The chemical problem at this site is how to grip a surface that is largely polar and rich in acidic side chains. It belongs to an L-rhamnose mutarotase from Actinomycetes and combines a helical face with a neighbouring strand and loop, so a binder must cope with charges, backbone groups and histidine rings together. All structures and binding outcomes here are computed, and none has been measured in an assay.

The target sequence, which may be one domain of the protein: MRVALHSVLKEGQESGYEREHATVPADLLESLGRAGITNWRIWRSGRHLFHLVDCEDFAATMAALDEDPVNHRWQEFIGAYVDHFETTAGSPVEGSAQMALGEVWELRAQAAQAGGDAG

The starting design, a 73-residue minibinder: SNEERIAYLEELLAILREAIHETIFQINQLSRSPEGKTPEGKAEIERLHRIQRRLYRKKIKAYDELKAARAAQ

A model of the two together, with the target as the first chain:
Amino acid sequence: MRVALHSVLKEGQESGYEREHATVPADLLESLGRAGITNWRIWRSGRHLFHLVDCEDFAATMAALDEDPVNHRWQEFIGAYVDHFETTAGSPVEGSAQMALGEVWELRAQAAQAGGDAG
Amino acid sequence: SNEERIAYLEELLAILREAIHETIFQINQLSRSPEGKTPEGKAEIERLHRIQRRLYRKKIKAYDELKAARAAQ
């Protein structure tokens, strides 16, 4: 599955965030892979970060990372830069599924539906 | 006993997980609100971030202790 996320940086932390993501720790790369992440891309516009995450099961991935001490160290560290993730969660326990942005449109899905109906 | 220490650490980690998730929620709610844009709100967000970092440090330490306790069984 592919998940889109939106996070917001603390004021003045834009260049520091980019510097720290030029090369992330190798053990973090291993932890992300063990959690089921196959790709992760991040774009920045001002303080706004837009993420695209490829994984098998986003809820399971987030649960695995929540238990991973490598991710605990990374979250403690990167917390100096990140203010929050945008979410529609109404409580602390609704979890990471509410951080996923609603997909509005996908070209390939529309094109495949037109071709699939013909076949 | 070692078994009692393991049970204590497991409970502590569960408490820390819940506390961290609470700070994530509170920061998110405040940062997205008009109150969060005021000087007072920004100060509160910063306080919550300090608490969250302290909770992560405690979680890292508790996890290391639990790993060591399990290895000693």

The binder's first helix reaches target Asp66 and Glu67 at one end and the stretch from Asp83 to Thr87 at the other. Its second helix lies along target His72, Arg73, Gln75 and Glu76. Each mutant is made from the current lead, initially this design, and compared with it. Replaced residues are always the binder's, and the partners they touch are the target's.

We begin with histidine 49 to arginine and lysine 59 to serine. His49 rests on target Lys10 and Asp83 and hydrogen-bonds to the Asp83 backbone, while Lys59 bonds to the Asp66 backbone and lies against His72. On this prediction, the pair would weaken binding, and the lead stands. The mutant has no reliable placement on the target. An arginine beside Lys10 could be repelled, but either replacement might be responsible.

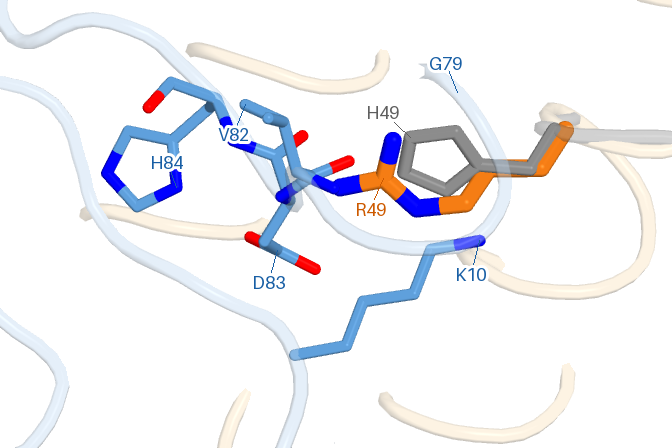
Histidine 49 to arginine, overlaid on the earlier pose near target Lys10 and Asp83, with the old side chain gray, the new one orange and target residues blue. Throughout, dashed lines are the polar contacts of just the one model drawn; only those that persist from model to model count as bonds in the text.

Serine 31 to threonine alters a residue in the first helix that hydrogen-bonds to target Asp83 and touches His84. Computationally, this binder compares very unfavorably with the current lead, and it cannot be docked with confidence. Threonine keeps the hydroxyl and adds only a methyl, so I suspect there is little room against the strand.

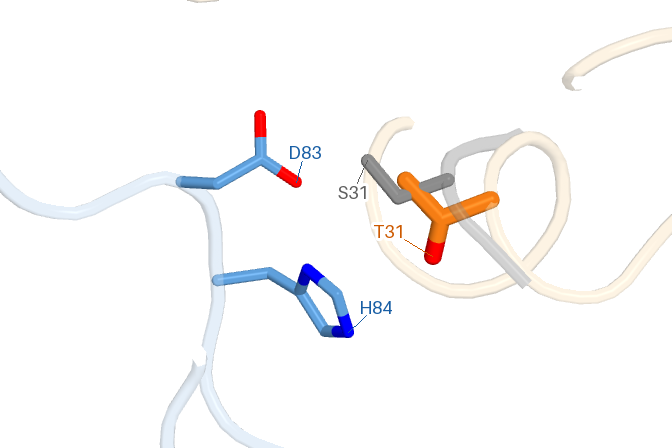
Serine 31 to threonine, beside target Asp83 and His84.

Tyrosine 56 to asparagine changes the second-helix ring that lies across target His72, Gln75 and Glu76. The predicted effect is a large loss of affinity, with no convincing pose. A short amide probably cannot cover the surface that the ring does.

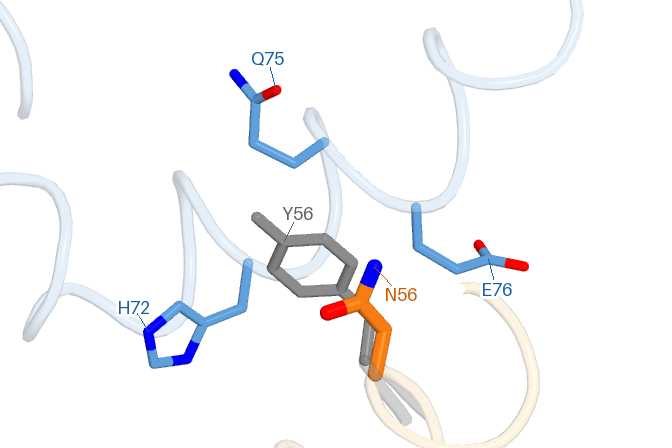
Tyrosine 56 to asparagine, overlaid on the earlier pose with target His72, Gln75 and Glu76.

Now take serine 31 to glycine with arginine 32 to asparagine. Ser31 meets target Asp83 and His84, and Arg32 forms a salt bridge with Glu86 and a hydrogen bond to the Thr87 backbone. The prediction is for much stronger binding, and this mutant becomes the current lead. The Gly31 backbone bonds to target His84, and Asn32 bonds to the backbone of Phe85 and Thr87. Binder Ile27 and Asn28 gain packing on His84 and Phe85 respectively, while binder Phe25 leaves the target's Gly90 to Pro92 segment. Removing the serine side chain may let the helix settle closer, though this pair alone cannot apportion the credit.

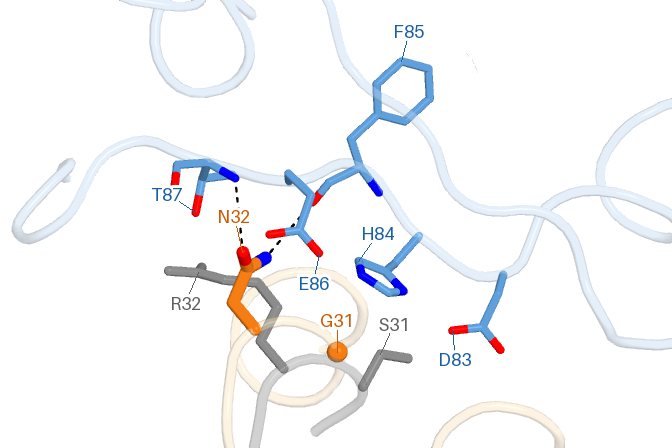
Serine 31 to glycine and arginine 32 to asparagine, along target Asp83 to Thr87.

Histidine 49 to glutamine comes with isoleucine 60 to histidine. In the current lead, His49 touches target Lys10 and bonds to the backbone of Val82 and Asp83, and Ile60 sits on His72 and Arg73. In the calculation, the mutant binds far less well and is dropped. Gln49 keeps the backbone bonds and adds one to Lys10, while His60 bonds to Arg73 but leaves His72. The new hydrogen bonds may be poor compensation for lost packing, since polar groups must shed water to form them.

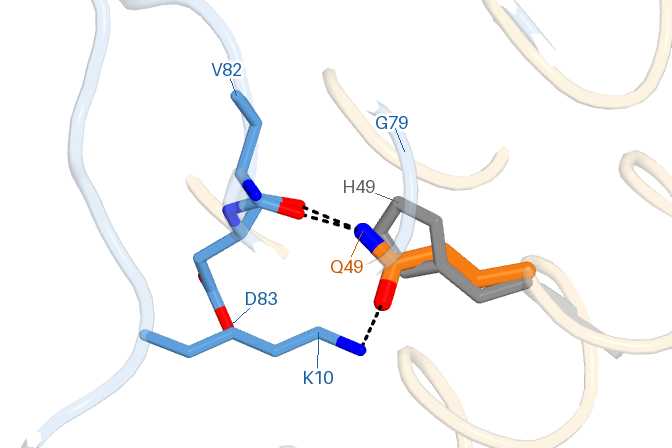
Histidine 49 to glutamine, among target Lys10, Gly79, Val82 and Asp83.

Phenylalanine 25 to leucine and isoleucine 27 to glutamine alter first-helix residues that lean on target Val93 and His84, respectively. Together they lower the predicted affinity, so neither is kept. Leu25 finds no lasting partner, and Gln27 bonds to the Asp83 backbone. Binder His49 shifts from Lys10 toward Gly79 and Ala80, and binder Asn28 loses its packing on Thr87. Again, nonpolar contact seems to have been traded for less useful hydrogen bonds.

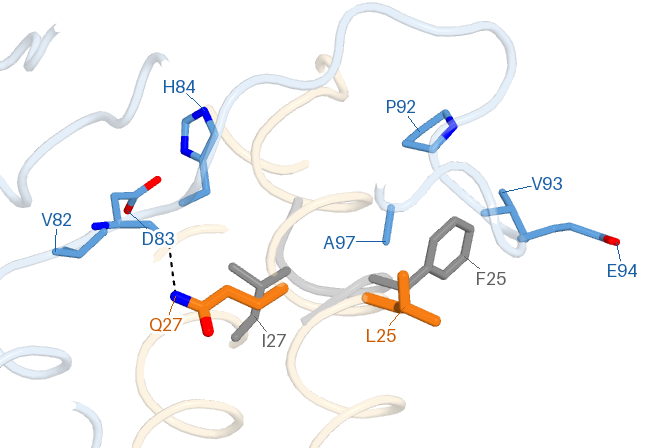
Phenylalanine 25 to leucine and isoleucine 27 to glutamine, with target Asp83, His84 and Val93.

Next come phenylalanine 25 to valine and glycine 31 to asparagine, where the ring touches target Val93 and the glycine backbone bonds to His84. As modelled, these would make binding much weaker, and no dependable complex emerges. Crowding at position 31 would agree with the threonine result, although the lost ring may also matter.

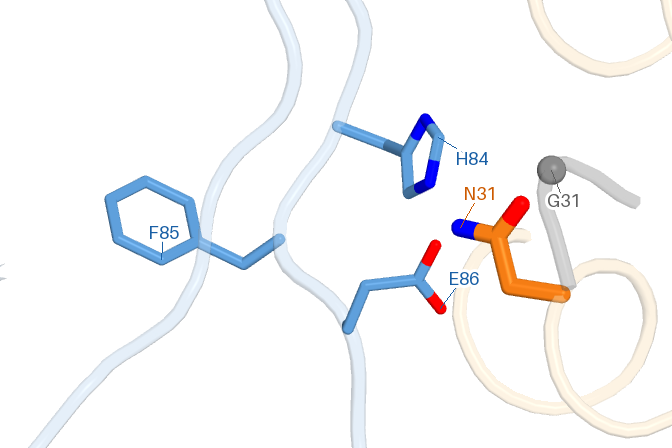
Glycine 31 to asparagine, facing target His84, Phe85 and Glu86.

Glycine 31 to proline is paired with tyrosine 56 to valine, changing the backbone contact with target His84 and the ring over His72, Gln75 and Glu76. The computed binding falls far short of the current lead's, and the pose is uncertain. Either could suffice: proline tends to distort a helix, and valine has little of tyrosine's reach.

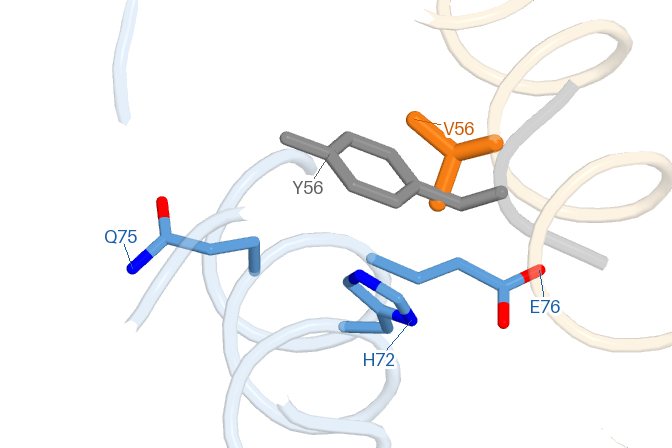
Tyrosine 56 to valine, against target His72, Gln75 and Glu76.

Histidine 21 to tyrosine and arginine 57 to glutamate involve a hydrogen bond to target Asp66 and a salt bridge with Glu76, respectively. Their predicted effect is to reduce affinity, and the lead is unchanged. Tyr21 preserves the bond and also packs against Asp66, but Glu57 puts a negative charge beside Glu76. That repulsion is the likelier cause.

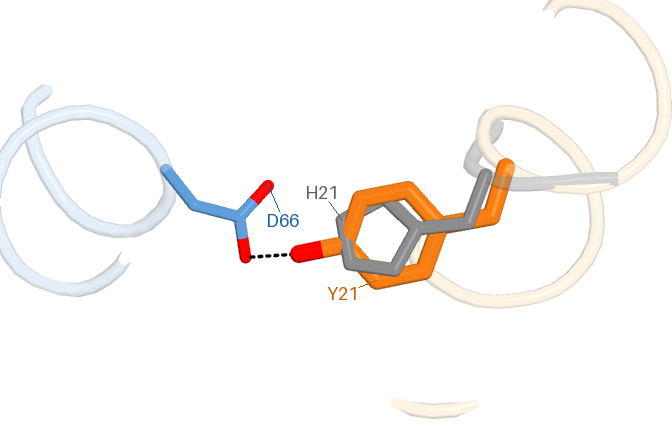
Histidine 21 to tyrosine, next to target Asp66.

Isoleucine 45 to methionine and arginine 53 to histidine both lie in the second helix. Ile45 only grazes target Asp83, and Arg53 rests on Glu76 with its charge near Lys10. On this prediction, binding would be stronger, and both replacements enter the current lead. Met45 packs against Asp83, and His53 hydrogen-bonds to Glu76, although binder Arg57 loses its salt bridge there. Better reach at 45 and relief of repulsion at 53 are both plausible contributors.

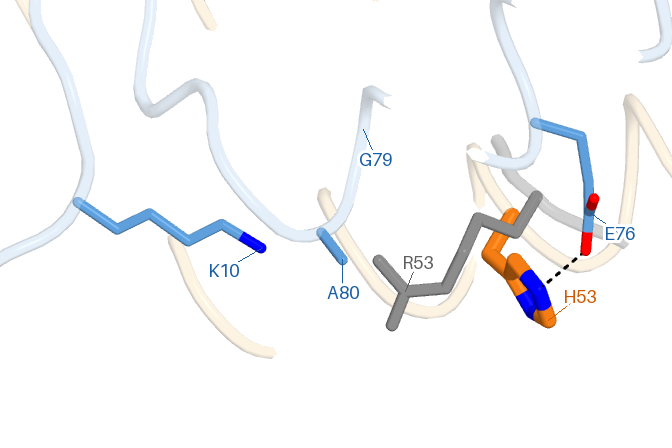
Arginine 53 to histidine, with target Lys10, Glu76, Gly79 and Ala80.

Consider arginine 17 to tyrosine with tyrosine 63 to phenylalanine. Arg17 forms a salt bridge with target Glu67, and Tyr63 hydrogen-bonds to that same glutamate while touching His72. Computationally, this binder compares unfavorably with the current lead and is set aside. Tyr17 lies against Asp66 and Phe63 against Pro69. Neither bonds to Glu67, which probably accounts for the loss.

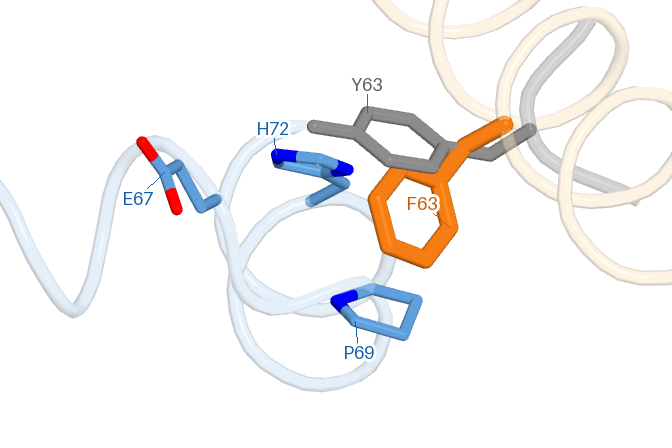
Tyrosine 63 to phenylalanine, near target Glu67, Pro69 and His72.

Asparagine 32 to arginine restores the original residue where the amide bonds to the backbone of target Phe85 and Thr87 and touches Glu86. Predicted affinity stays about the same, and the lead retains asparagine. Arg32 regains the Glu86 salt bridge and keeps the Thr87 bond, so the two side chains seem to offer equivalent solutions. This points to Gly31 as the main source of the earlier gain.

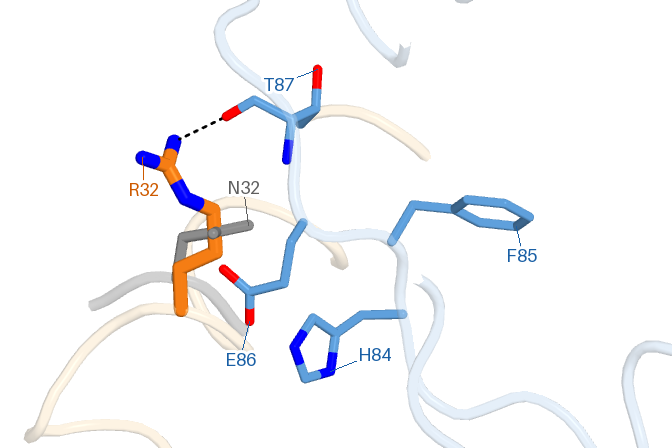
Asparagine 32 to arginine, along target His84 to Thr87.

Arginine 17 to alanine and isoleucine 60 to alanine trim the partner of target Glu67 and the side chain nestled among His72, Arg73 and Glu76. The model expects weaker binding, so the lead holds. Ala17 just brushes Asp66, and Ala60 scarcely reaches Arg73. A salt bridge and a packing contact disappear together, and both may contribute.

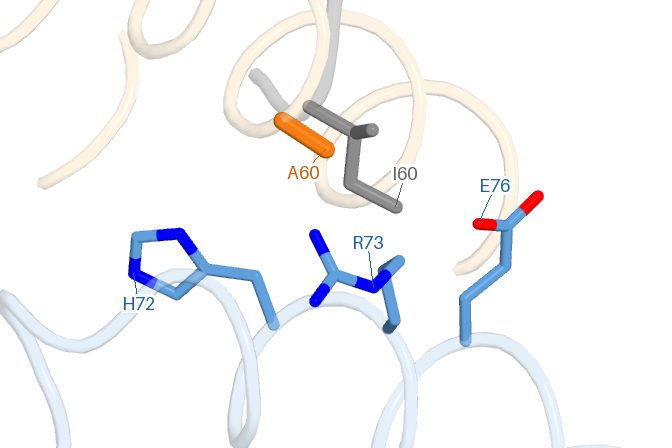
Isoleucine 60 to alanine, with target His72, Arg73 and Glu76.

Lysine 59 to serine now appears alone. In the current lead, the lysine makes a salt bridge and a backbone hydrogen bond with target Asp66 and lies on His72. Computationally, the mutant binds more favorably, and it becomes the current lead. Ser59 hydrogen-bonds to His72, while binder Arg17 goes from a salt bridge with Glu67 to packing against it. A compact side chain may fit better here than a flexible lysine whose ion pair competes with water. The result also casts suspicion on Arg49 in the first mutant, though the background has changed since.

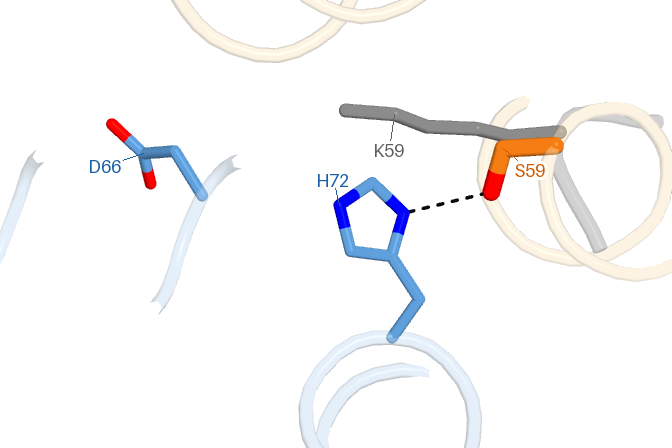
Lysine 59 to serine, with target Asp66 and His72.

Histidine 53 to asparagine and tyrosine 56 to glutamate replace two rings, one bonded to target Glu76 and the other spanning His72, Gln75 and Glu76. Predicted affinity drops sharply, and the binder has no trustworthy pose. Glu56 would both remove the broad ring and bring like charge toward Glu76, though Asn53 may share the blame.

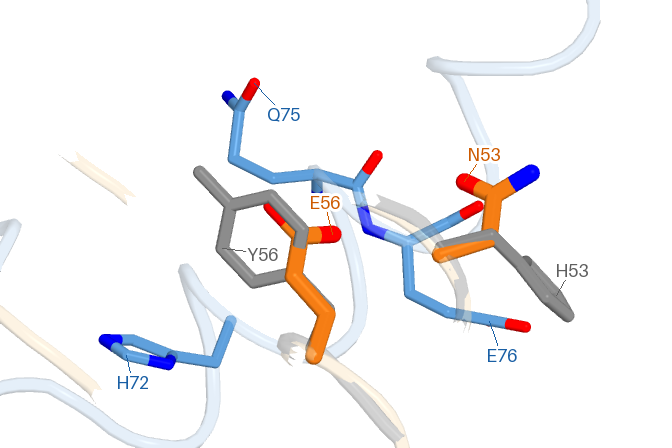
Histidine 53 to asparagine and tyrosine 56 to glutamate, overlaid on the earlier pose with target His72, Gln75 and Glu76.

Methionine 45 to histidine and serine 59 to histidine change the residues that pack on target Asp83 and bond to His72, respectively. On this prediction, binding would be far weaker, and both are discarded. Each histidine packs against and hydrogen-bonds to its predecessor's partner. Elsewhere, however, binder Asn28 and Asn32 lose contacts with Thr87, and binder Ile60 leaves Glu76. The rigid rings may prop the binder slightly out of place.

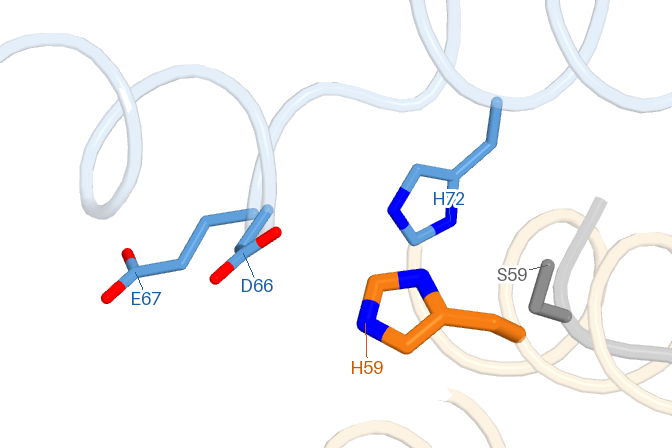
Serine 59 to histidine, near target Asp66, Glu67 and His72.

Phenylalanine 25 to serine accompanies tyrosine 63 to phenylalanine. Phe25 now touches target Gln98, while Tyr63 bonds to the Glu67 backbone and packs on Glu67, Pro69 and His72. The computed binding is much poorer than the current lead's, with no well-defined complex. Phe63 was compatible with a pose earlier, so losing the ring at 25 may add to the cost of the missing hydroxyl.

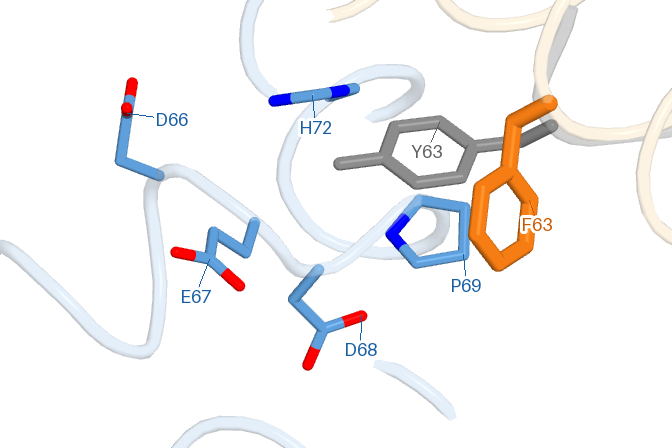
Tyrosine 63 to phenylalanine, beside target Asp66 to Pro69 and His72.

Arginine 17 to glutamine and arginine 57 to tryptophan remove positive side chains lying on target Asp66 and Glu67, and on Glu76, respectively. The pair greatly lowers predicted affinity and is not kept. The binder adopts a different pose, with Gln17 skimming Arg73 and Glu76 and Trp57 on target Val24 and Pro25. The arginines may help set the binder's position on this acidic face, or the tryptophan may favor a greasier patch.

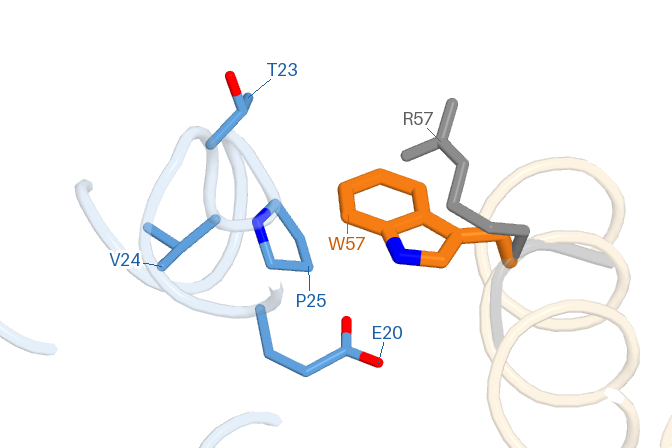
Arginine 57 to tryptophan, with the old binder overlaid on the new pose near target Glu20, Thr23, Val24 and Pro25.

The best design overall therefore carries Gly31, Asn32, Met45, His53 and Ser59. It has a confidently modelled interface and is predicted to bind far better than the starting design.

Its sequence is: SNEERIAYLEELLAILREAIHETIFQINQLGNSPEGKTPEGKAEMERLHRIQHRLYRKSIKAYDELKAARAAQ

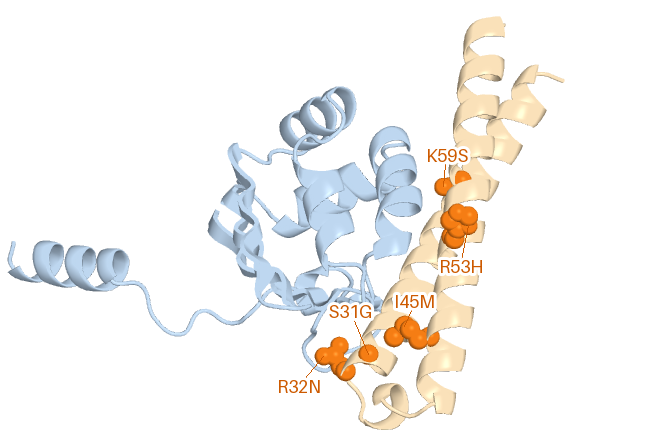
The final complex, with the target pale blue, the binder pale orange and the side chains that differ from the start as orange spheres.

Along the target's Asp83 to Thr87 stretch, the predictions favor a close approach: glycine at binder position 31, with Ile27 packing on His84 and Asn28 bonding to the backbone. Position 32 accepts asparagine or arginine. On the target's helix, they favor the broad ring of Tyr56 and a small polar serine at 59, the best-isolated preferences along with position 31.

The remaining preferences come from paired replacements and are less certain. They are nonpolar bulk at binder positions 25, 45 and 60, histidines at 49 and 53, arginines at 17 and 57 facing acidic residues, and a tyrosine hydroxyl at 63 for target Glu67. The predictions argue against bulk at 31 or 59, shrinking the ring at 56, positive charge near target Lys10 and negative charge near Glu76. They also caution against judging a design by its salt bridges and hydrogen bonds, since mutants that add them can lose and mutants that give them up can win.